The target is the BREX-3 system P-loop-containing protein BrxF, from bacteria.

Target sequence: MAEPLADQVLRKIGEARELYHRLILMVGPAGSGKTSALQEVSASTSAPLVNVNLELSRRMLDLTERQRALQLPRLLGEIVGEATGELVLLDNIEILFDVHLKQDPLRLLQGLSRNKTVVAAWNGSIVDGHMTYAVPDHPEYRRYPIRDFLVASPEVTT

Starting binder: SRLRDFIDEYFQQIKVITRGDEAELEEALQRLLEAYFEYRRGEGLSADEALERFDEIFRDFAQ

Modelled complex:
Amino acid sequence: MAEPLADQVLRKIGEARELYHRLILMVGPAGSGKTSALQEVSASTSAPLVNVNLELSRRMLDLTERQRALQLPRLLGEIVGEATGELVLLDNIEILFDVHLKQDPLRLLQGLSRNKTVVAAWNGSIVDGHMTYAVPDHPEYRRYPIRDFLVASPEVTT
Amino acid sequence: SRLRDFIDEYFQQIKVITRGDEAELEEALQRLLEAYFEYRRGEGLSADEALERFDEIFRDFAQ
């Protein structure tokens, strides 16, 4: 009864229509099929698929470190706002976790998801009912209760 | 320490070496970001291996 990741995401997009934060996070390790699933969802919905690491970096190249930290929320909002339609797909979001940029990545994504349905690939894991990014000794480590977003996960076999 | 300041250290260099060619800039930037975030995730790329990968990228575009 394994549900393909793209089908999980499509179902969660439907569930999100009635929510305050229309955010779906695909949570799994790198190489777990998240990009392929996003490509399938993009083809199925015509929603734009954005490489966040690349698109933010391109817009921040000429900024100072202070300007990057101050302007990142606006720049990300512009990337998402300029995307056509009611659904946007975000891949490669690791730059949001950079400590020098001083952002809260989940709060950023939740904010964006008030105005559009947002699906994002999250290179992390679910541990004890919490979503994590990185490991506890890493400066970018984050641990969030699973609240105010929906989760899709790659199939894990034992 | 150079990898801690990746954005400040390498964004300016990438602009110089690609000489404003937008397609080359995008390709080089994507390769740098991939290597950098592989290192940051701790997925088997050491700091020295990441820096060596950066040197390869800069050599490829400096030719």

Every structure and binding outcome here is computed, and nothing has been measured.

## Step 1: D8S+F37I+R40K

The binder's Asp8 pairs with target Arg68, Phe37 rests on target Asn53, Glu94 and Ile95, and Arg40 pairs with target Glu140. With these swaps, the binder likely ranks below its parent, the starting design. No reliable pose emerges, though losing a salt bridge and an aromatic ring together is a plausible cause.

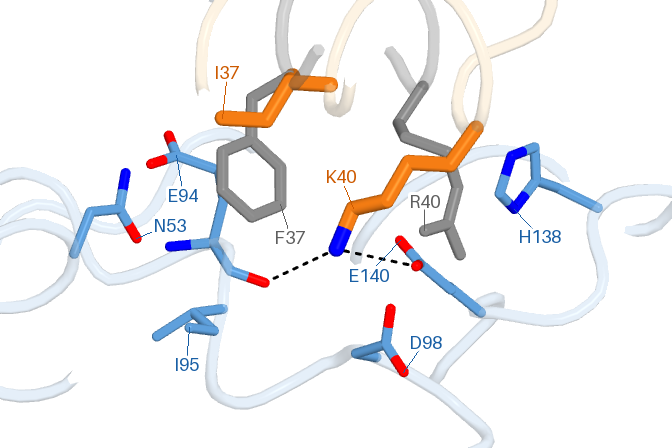
R40K and F37I near target Glu94, Ile95 and Glu140, with old side chains gray, new ones orange and target residues blue. Each close-up shows one of several predicted models, with close polar atoms joined by dashes; a bond that most other predictions lack is treated as absent in the text.

## Step 2: F11N+R41T+E43Y

The binder's Phe11 lies against target Ser57, Met60, Leu61 and Arg68, while Arg41 contacts target Ala30 and Glu43 grazes it. Binding-wise, the variant is predicted to be impaired. Its placement is uncertain, but a small polar asparagine probably covers less of the patch under Phe11.

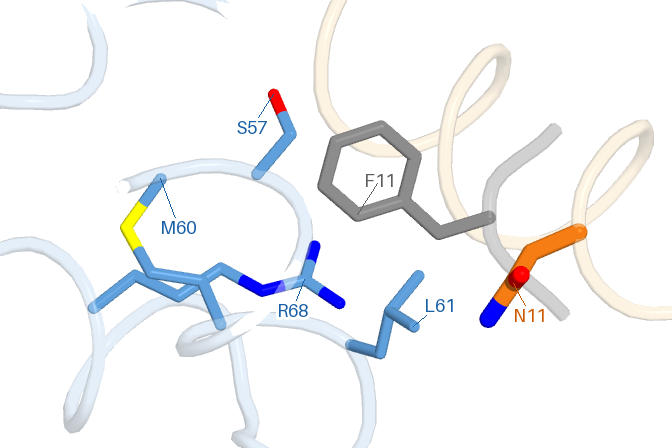
F11N with target Ser57, Met60, Leu61 and Arg68.

## Step 3: L29A+R41H+E43M

The binder's Leu29 sits on target Leu54, Ser57 and Arg58, and the other swaps again face target Ala30. We'd expect binding to be much weaker than the parent's. The model cannot dock this variant convincingly; alanine may leave a gap where leucine fitted.

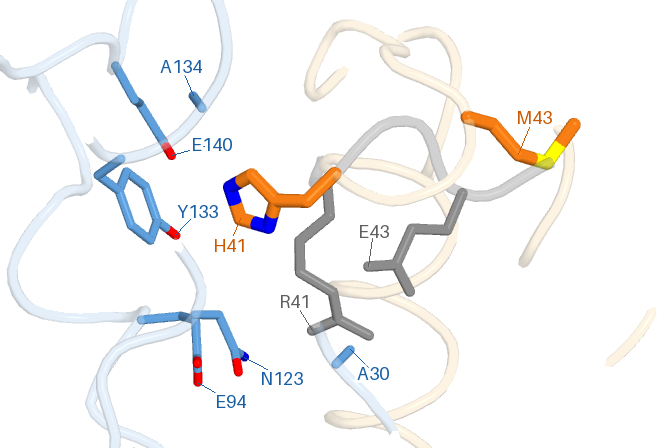
R41H and E43M near target Ala30, Glu94 and Glu140.

## Step 4: I7A+L25V+L29I

The binder's Ile7 meets target Arg68, Ile95, Asp98 and Leu101, Leu25 meets target Leu61, and Leu29 lies over target Leu54. With these swaps, the binder may well bind far less avidly. There is no dependable pose, but shortening two hydrophobic side chains at once could loosen the fit.

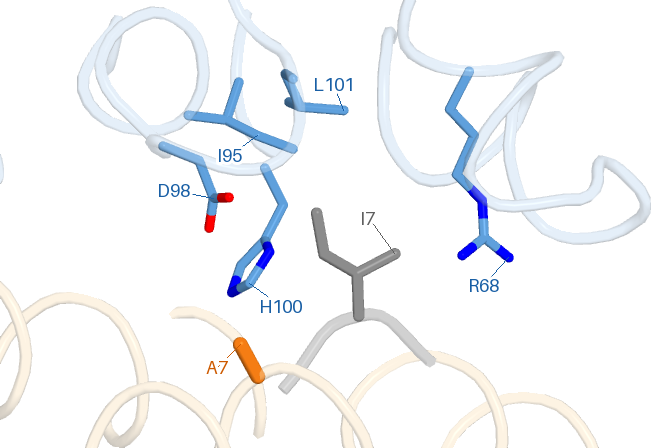
I7A, laid onto the parent's pose, with target Arg68, Ile95 and Leu101.

## Step 5: D8H+F37R+R40Q

These swaps replace the binder's salt-bridge partners for target Arg68 and Glu140, plus its ring over target Ile95. The variant likely ranks far below the parent, with no settled pose. Both charge pairs are presumably lost, and arginine may suit a partly nonpolar site poorly.

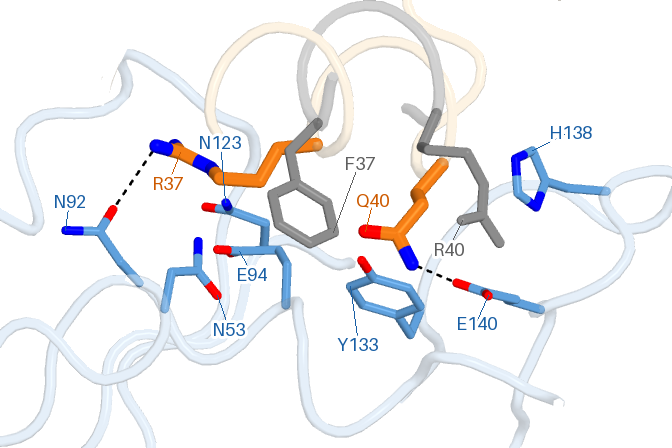
R40Q and F37R near target Asn53, Glu94 and Glu140.

## Step 6: F11H+E26K

The binder's Phe11 covers target Leu61, while Glu26 leans on target Leu54 and pairs with target Arg58. Predicted binding is impaired, and the docking is unresolved. Lysine could repel that arginine, and histidine is less hydrophobic than phenylalanine, so either may contribute.

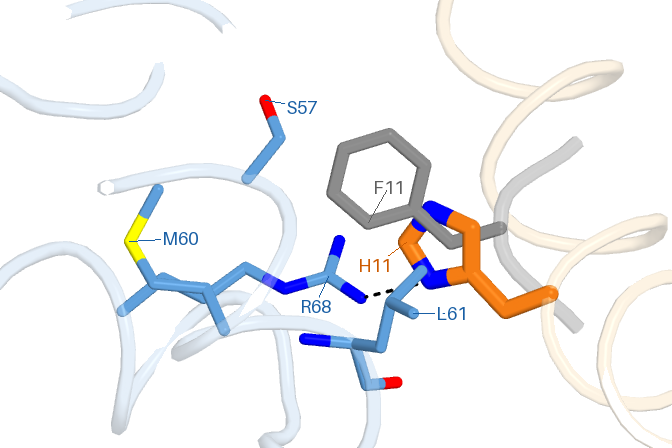
F11H with target Ser57, Met60, Leu61 and Arg68.

## Step 7: L3M+F6A+F37Y

The binder's Leu3 and Phe6 make no lasting target contact, while Phe37 rests on target Asn53, Glu94 and Ile95. We'd expect much stronger binding than the parent's, and this variant becomes the parent.

Tyr37 keeps the same neighbours. Elsewhere, binder Arg4 gains a salt bridge to target Asp98, and binder Ile7 leaves target Arg68 and Ile95. Tyrosine's hydroxyl may suit its polar surroundings, or the other swaps may let the first helix settle differently; we cannot separate these.

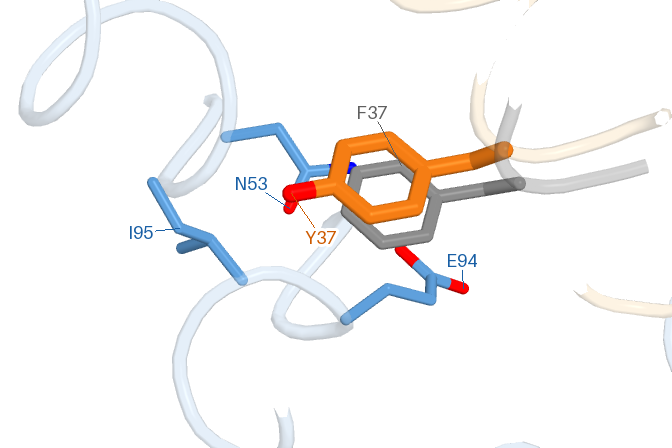
F37Y with target Asn53, Glu94 and Ile95.

## Step 8: R4T+L33R+E43T

The binder's Arg4 pairs with target Asp98, Leu33 contacts target Asn53, Leu54 and Ser57, and Glu43 skims target Ala30. This variant may well bind far less avidly. It adopts a different pose, with none of the new residues holding the target. Removing a salt bridge while putting charge into a packed site probably undermines the original arrangement.

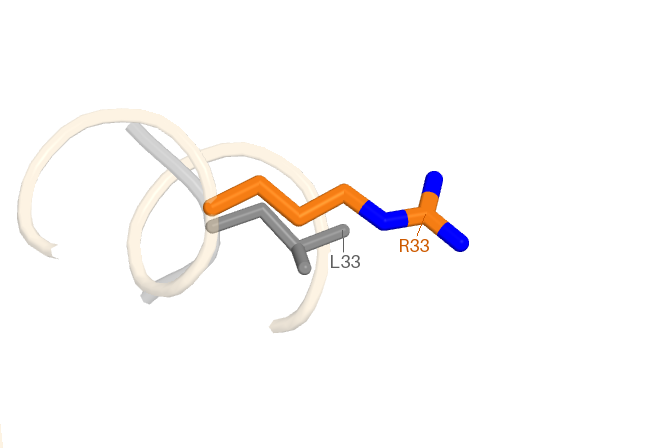
L33R, with the old binder laid onto the new pose and no target residue close enough to draw.

## Step 9: R4K+R40K

The binder's Arg4 pairs with target Asp98, while Arg40 bridges target Asp98 and Glu140 and makes a backbone hydrogen bond with target His138. With two lysines, the binder likely ranks above the parent, which it replaces.

Lys4 keeps its salt bridge, and Lys40 keeps target Glu140 and His138 but releases Asp98. Binder Leu25 regains target Leu61, while binder Arg41 loses a bridge to target Glu94. These trades don't clearly explain the gain.

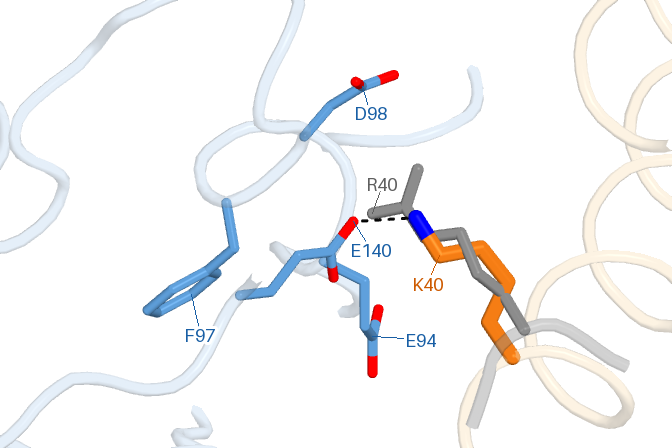
R40K near target Glu94, Asp98 and Glu140.

## Step 10: K4R+D8L+E26S

The binder's Lys4, Asp8 and Glu26 pair with target Asp98, Arg68 and Arg58 respectively, and Glu26 also lies near the like-charged target Glu55. Binding is predicted to improve, and all three swaps carry forward.

The restored Arg4 bridges both target Glu65 and Asp98 and hydrogen-bonds to target His100, while Leu8 and Ser26 only brush the surface. Removing the two acids may free arginine to reach more partners and ease repulsion, apparently outweighing two lost salt bridges.

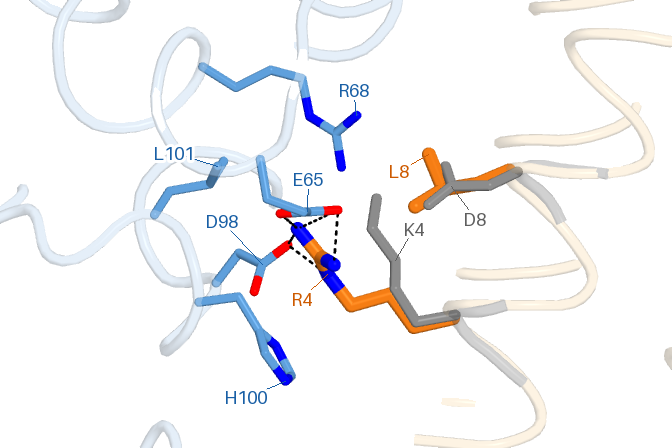
K4R and D8L with target Glu65, Arg68, Asp98 and His100.

## Step 11: F11Y+Q12N

The binder's Phe11 contacts target Ser57 and Leu61, and Gln12 hydrogen-bonds to that leucine's backbone. We'd expect much weaker binding than the parent's. Tyr11 keeps only target Leu61, Asn12 loses contact, and binder Arg4 lets go of target Glu65 and its bond to His100. Asparagine is probably too short, and the added hydroxyl may nudge the helix.

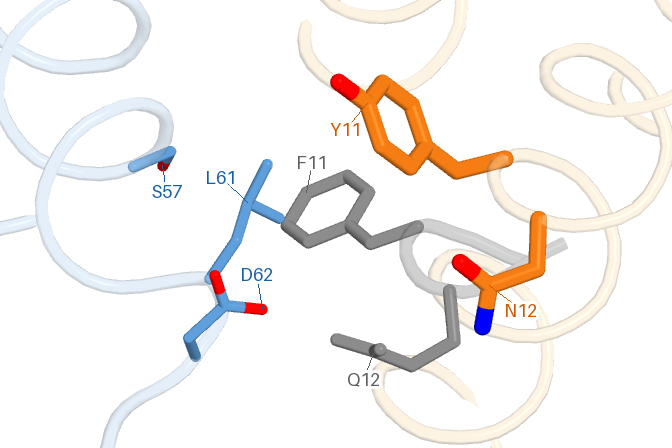
F11Y and Q12N with target Ser57, Leu61 and Asp62.

## Step 12: E22N+L29Y+R41P

The binder's Glu22 pairs with target Arg58, Leu29 lies on target Leu54 and Arg58, and Arg41 touches target Ala30. The variant may well bind far less avidly, and no trustworthy pose appears. A lost charge pair, a crowding ring and a helix-breaking proline are all candidate causes.

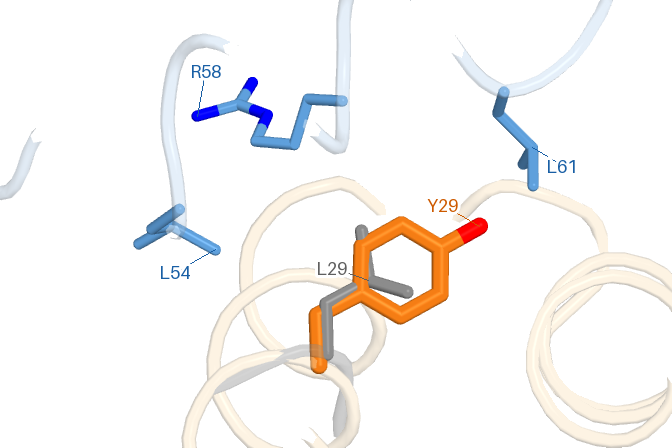
L29Y with target Leu54, Arg58 and Leu61.

## Step 13: S1D+F11Q+L33F

The binder's Ser1 grazes target His100, Phe11 covers target Ser57 and Leu61, and Leu33 contacts target Asn53 and Leu54. This variant likely ranks far below the parent. Asp1 and Gln11 make only glancing contact, and Phe33 trades target Leu54 for Ser57. Binder Gln30 also loses that leucine, so the larger ring may be displacing the second helix.

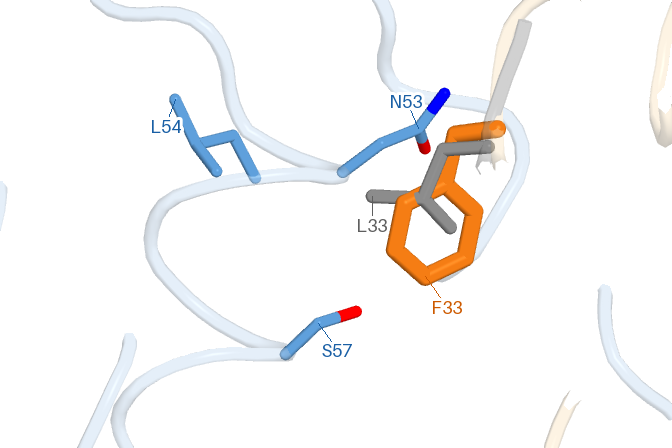
L33F with target Asn53, Leu54 and Ser57.

## Step 14: F11Q+V16A+Q30E

The binder's Phe11 sits on target Ser57 and Leu61, Val16 has no stable target contact, and Gln30 rests on target Leu54. Predicted binding is essentially unchanged, and the parent stays. Gln11 again only skims the surface, while Glu30 keeps target Leu54. The ring at 11 is thus dispensable in this combination, which casts more suspicion on L33F in step 13.

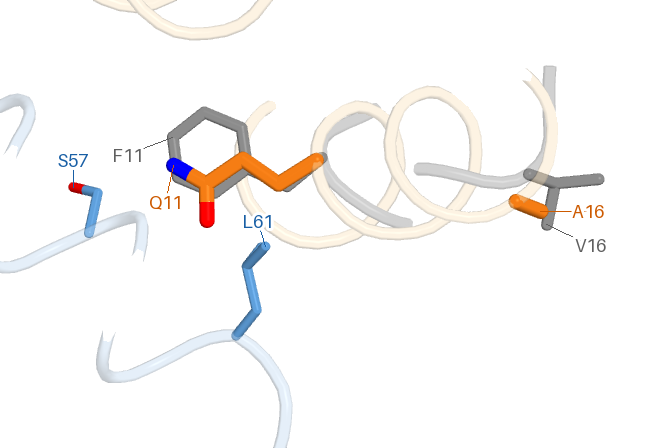
F11Q and V16A with target Ser57 and Leu61.

## Step 15: R19G+Q30E

The binder's Arg19 lies in a loop with no persistent target contact, and Gln30 touches target Leu54. We'd expect binding to be much weaker than the parent's, with no credible pose. Since step 14 tolerates Q30E, glycine is the likelier cause, perhaps by loosening the connection between the helices.

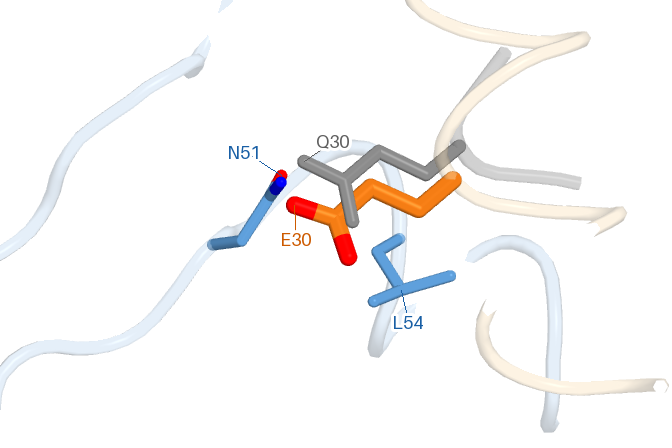
Q30E with target Asn51 and Leu54.

## Step 16: S1D+Q30E+Y39F

The binder's Ser1 brushes target His100, Gln30 contacts target Leu54, and Tyr39 has no regular target partner. This variant may well bind just as before, so the parent remains. Glu30 preserves its contact, and Asp1 hydrogen-bonds to target His100. A bond at a mobile chain end may be worth little.

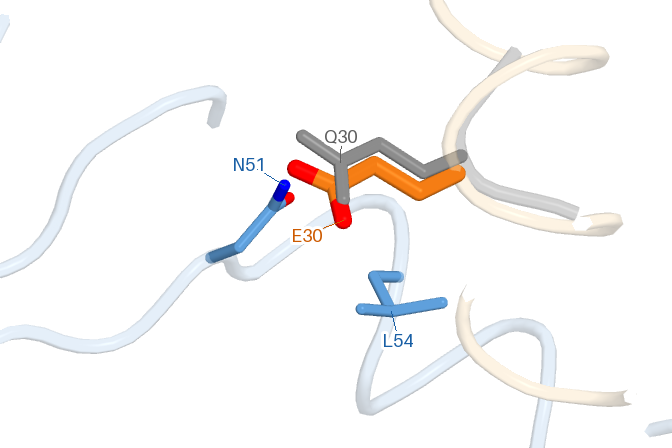
Q30E beside target Asn51 and Leu54.

## Step 17: L8R+Y37H+R41K

The binder's Leu8 skims target Glu65 and Arg68, Tyr37 rests on target Asn53 and Glu94, and Arg41 meets target Ala30. The variant likely ranks below the parent. In a different pose, Arg8 engages target Asp98 and His100, while His37 and Lys41 lose contact. The new arginine may compete for binder Arg4's site as the second helix loses its hold.

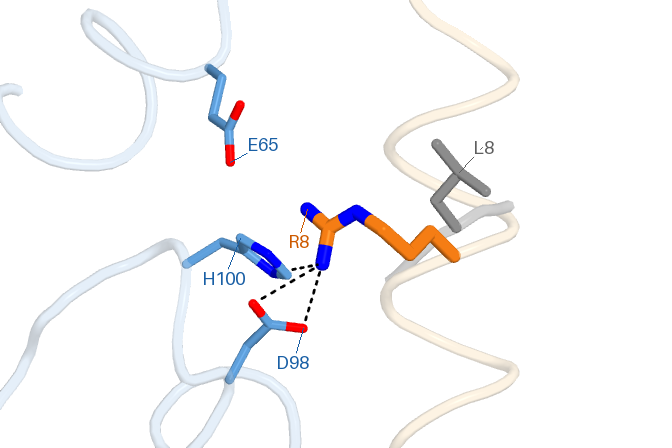
L8R, with the old binder laid onto the new pose, near target Glu65, Asp98 and His100.

## Step 18: S26A+L29I+Q30K

The binder's Ser26 grazes target Leu54 and Arg58, Leu29 contacts both, and Gln30 lies on that same leucine. Binding-wise, the prediction is about unchanged, and the swaps are not kept. Ile29 adds target Leu61, Lys30 retains target Leu54, and Ala26 stays marginal. Isoleucine's fit here suggests that I7A or L25V mattered more in step 4, though the parent differed.

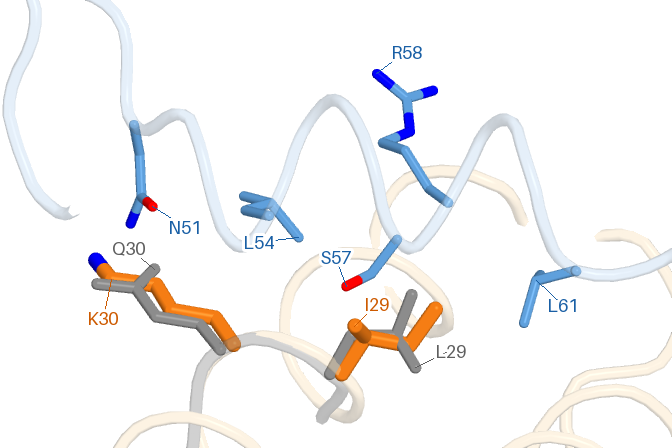
L29I and Q30K with target Leu54, Arg58 and Leu61.

## Step 19: S1D+E24A+E27A

The binder's Ser1 lightly touches target His100, while Glu24 and Glu27 hold no target residue. We'd expect binding on par with the parent's, which is retained. Asp1 remains peripheral and the alanines make no lasting contact. Binder Glu22 loses its bridge to target Arg58, suggesting that this pair is expendable.

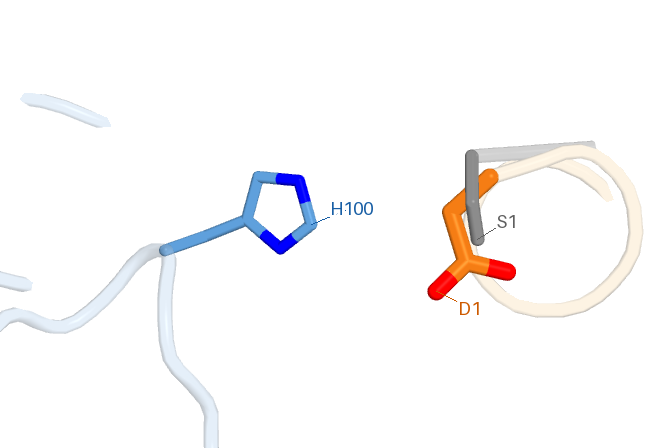
S1D with target His100.

## The resulting design

The best design is the one from step 10, carrying L3M+F6A+D8L+E26S+F37Y+R40K. It is predicted to bind far better than the start, with a confidently modelled interface.

Final binder: SRMRDAILEYFQQIKVITRGDEAELSEALQRLLEAYYEYKRGEGLSADEALERFDEIFRDFAQ

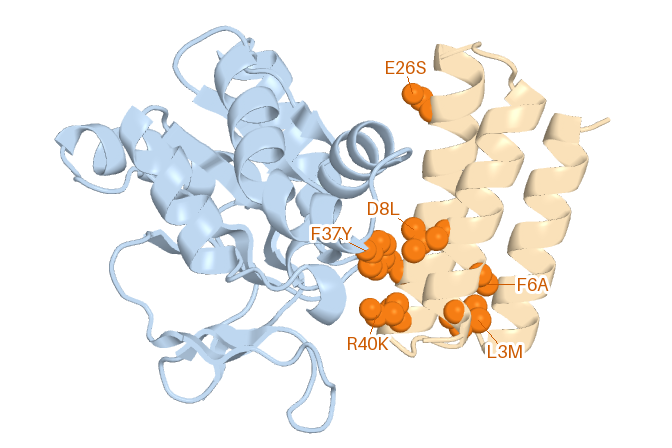
The whole final complex, with the target pale blue, the binder pale orange and side chains that differ from the start as orange spheres.

## What BrxF wants

The predictions favor nonpolar packing along the target helix spanning Asn53 to Leu61. The binder supplies leucines at 25 and 33, leucine or isoleucine at 29, and Phe11, although glutamine there passes in one combination. Position 30 accepts glutamine, glutamate or lysine, probably because their stems all reach target Leu54. An aromatic ring at 37, tyrosine in the best design, covers target Asn53 and Glu94.

Around this core, the models favor positive side chains facing the target's acids: binder Arg4 at Glu65 and Asp98, Lys15 at Asp62, and Lys40 at Glu140. Binder Gln12 reaches the backbone of target Leu61, Arg41 rests on target Ala30, and positions 8 and 26 need no acid.

Because swaps always come in groups, the cautions are inferences. The predictions argue against alanine or tyrosine at binder position 29, arginine or phenylalanine at 33, a shorter side chain at 12, glycine at 19, and giving up the positive charge at 4 or 40.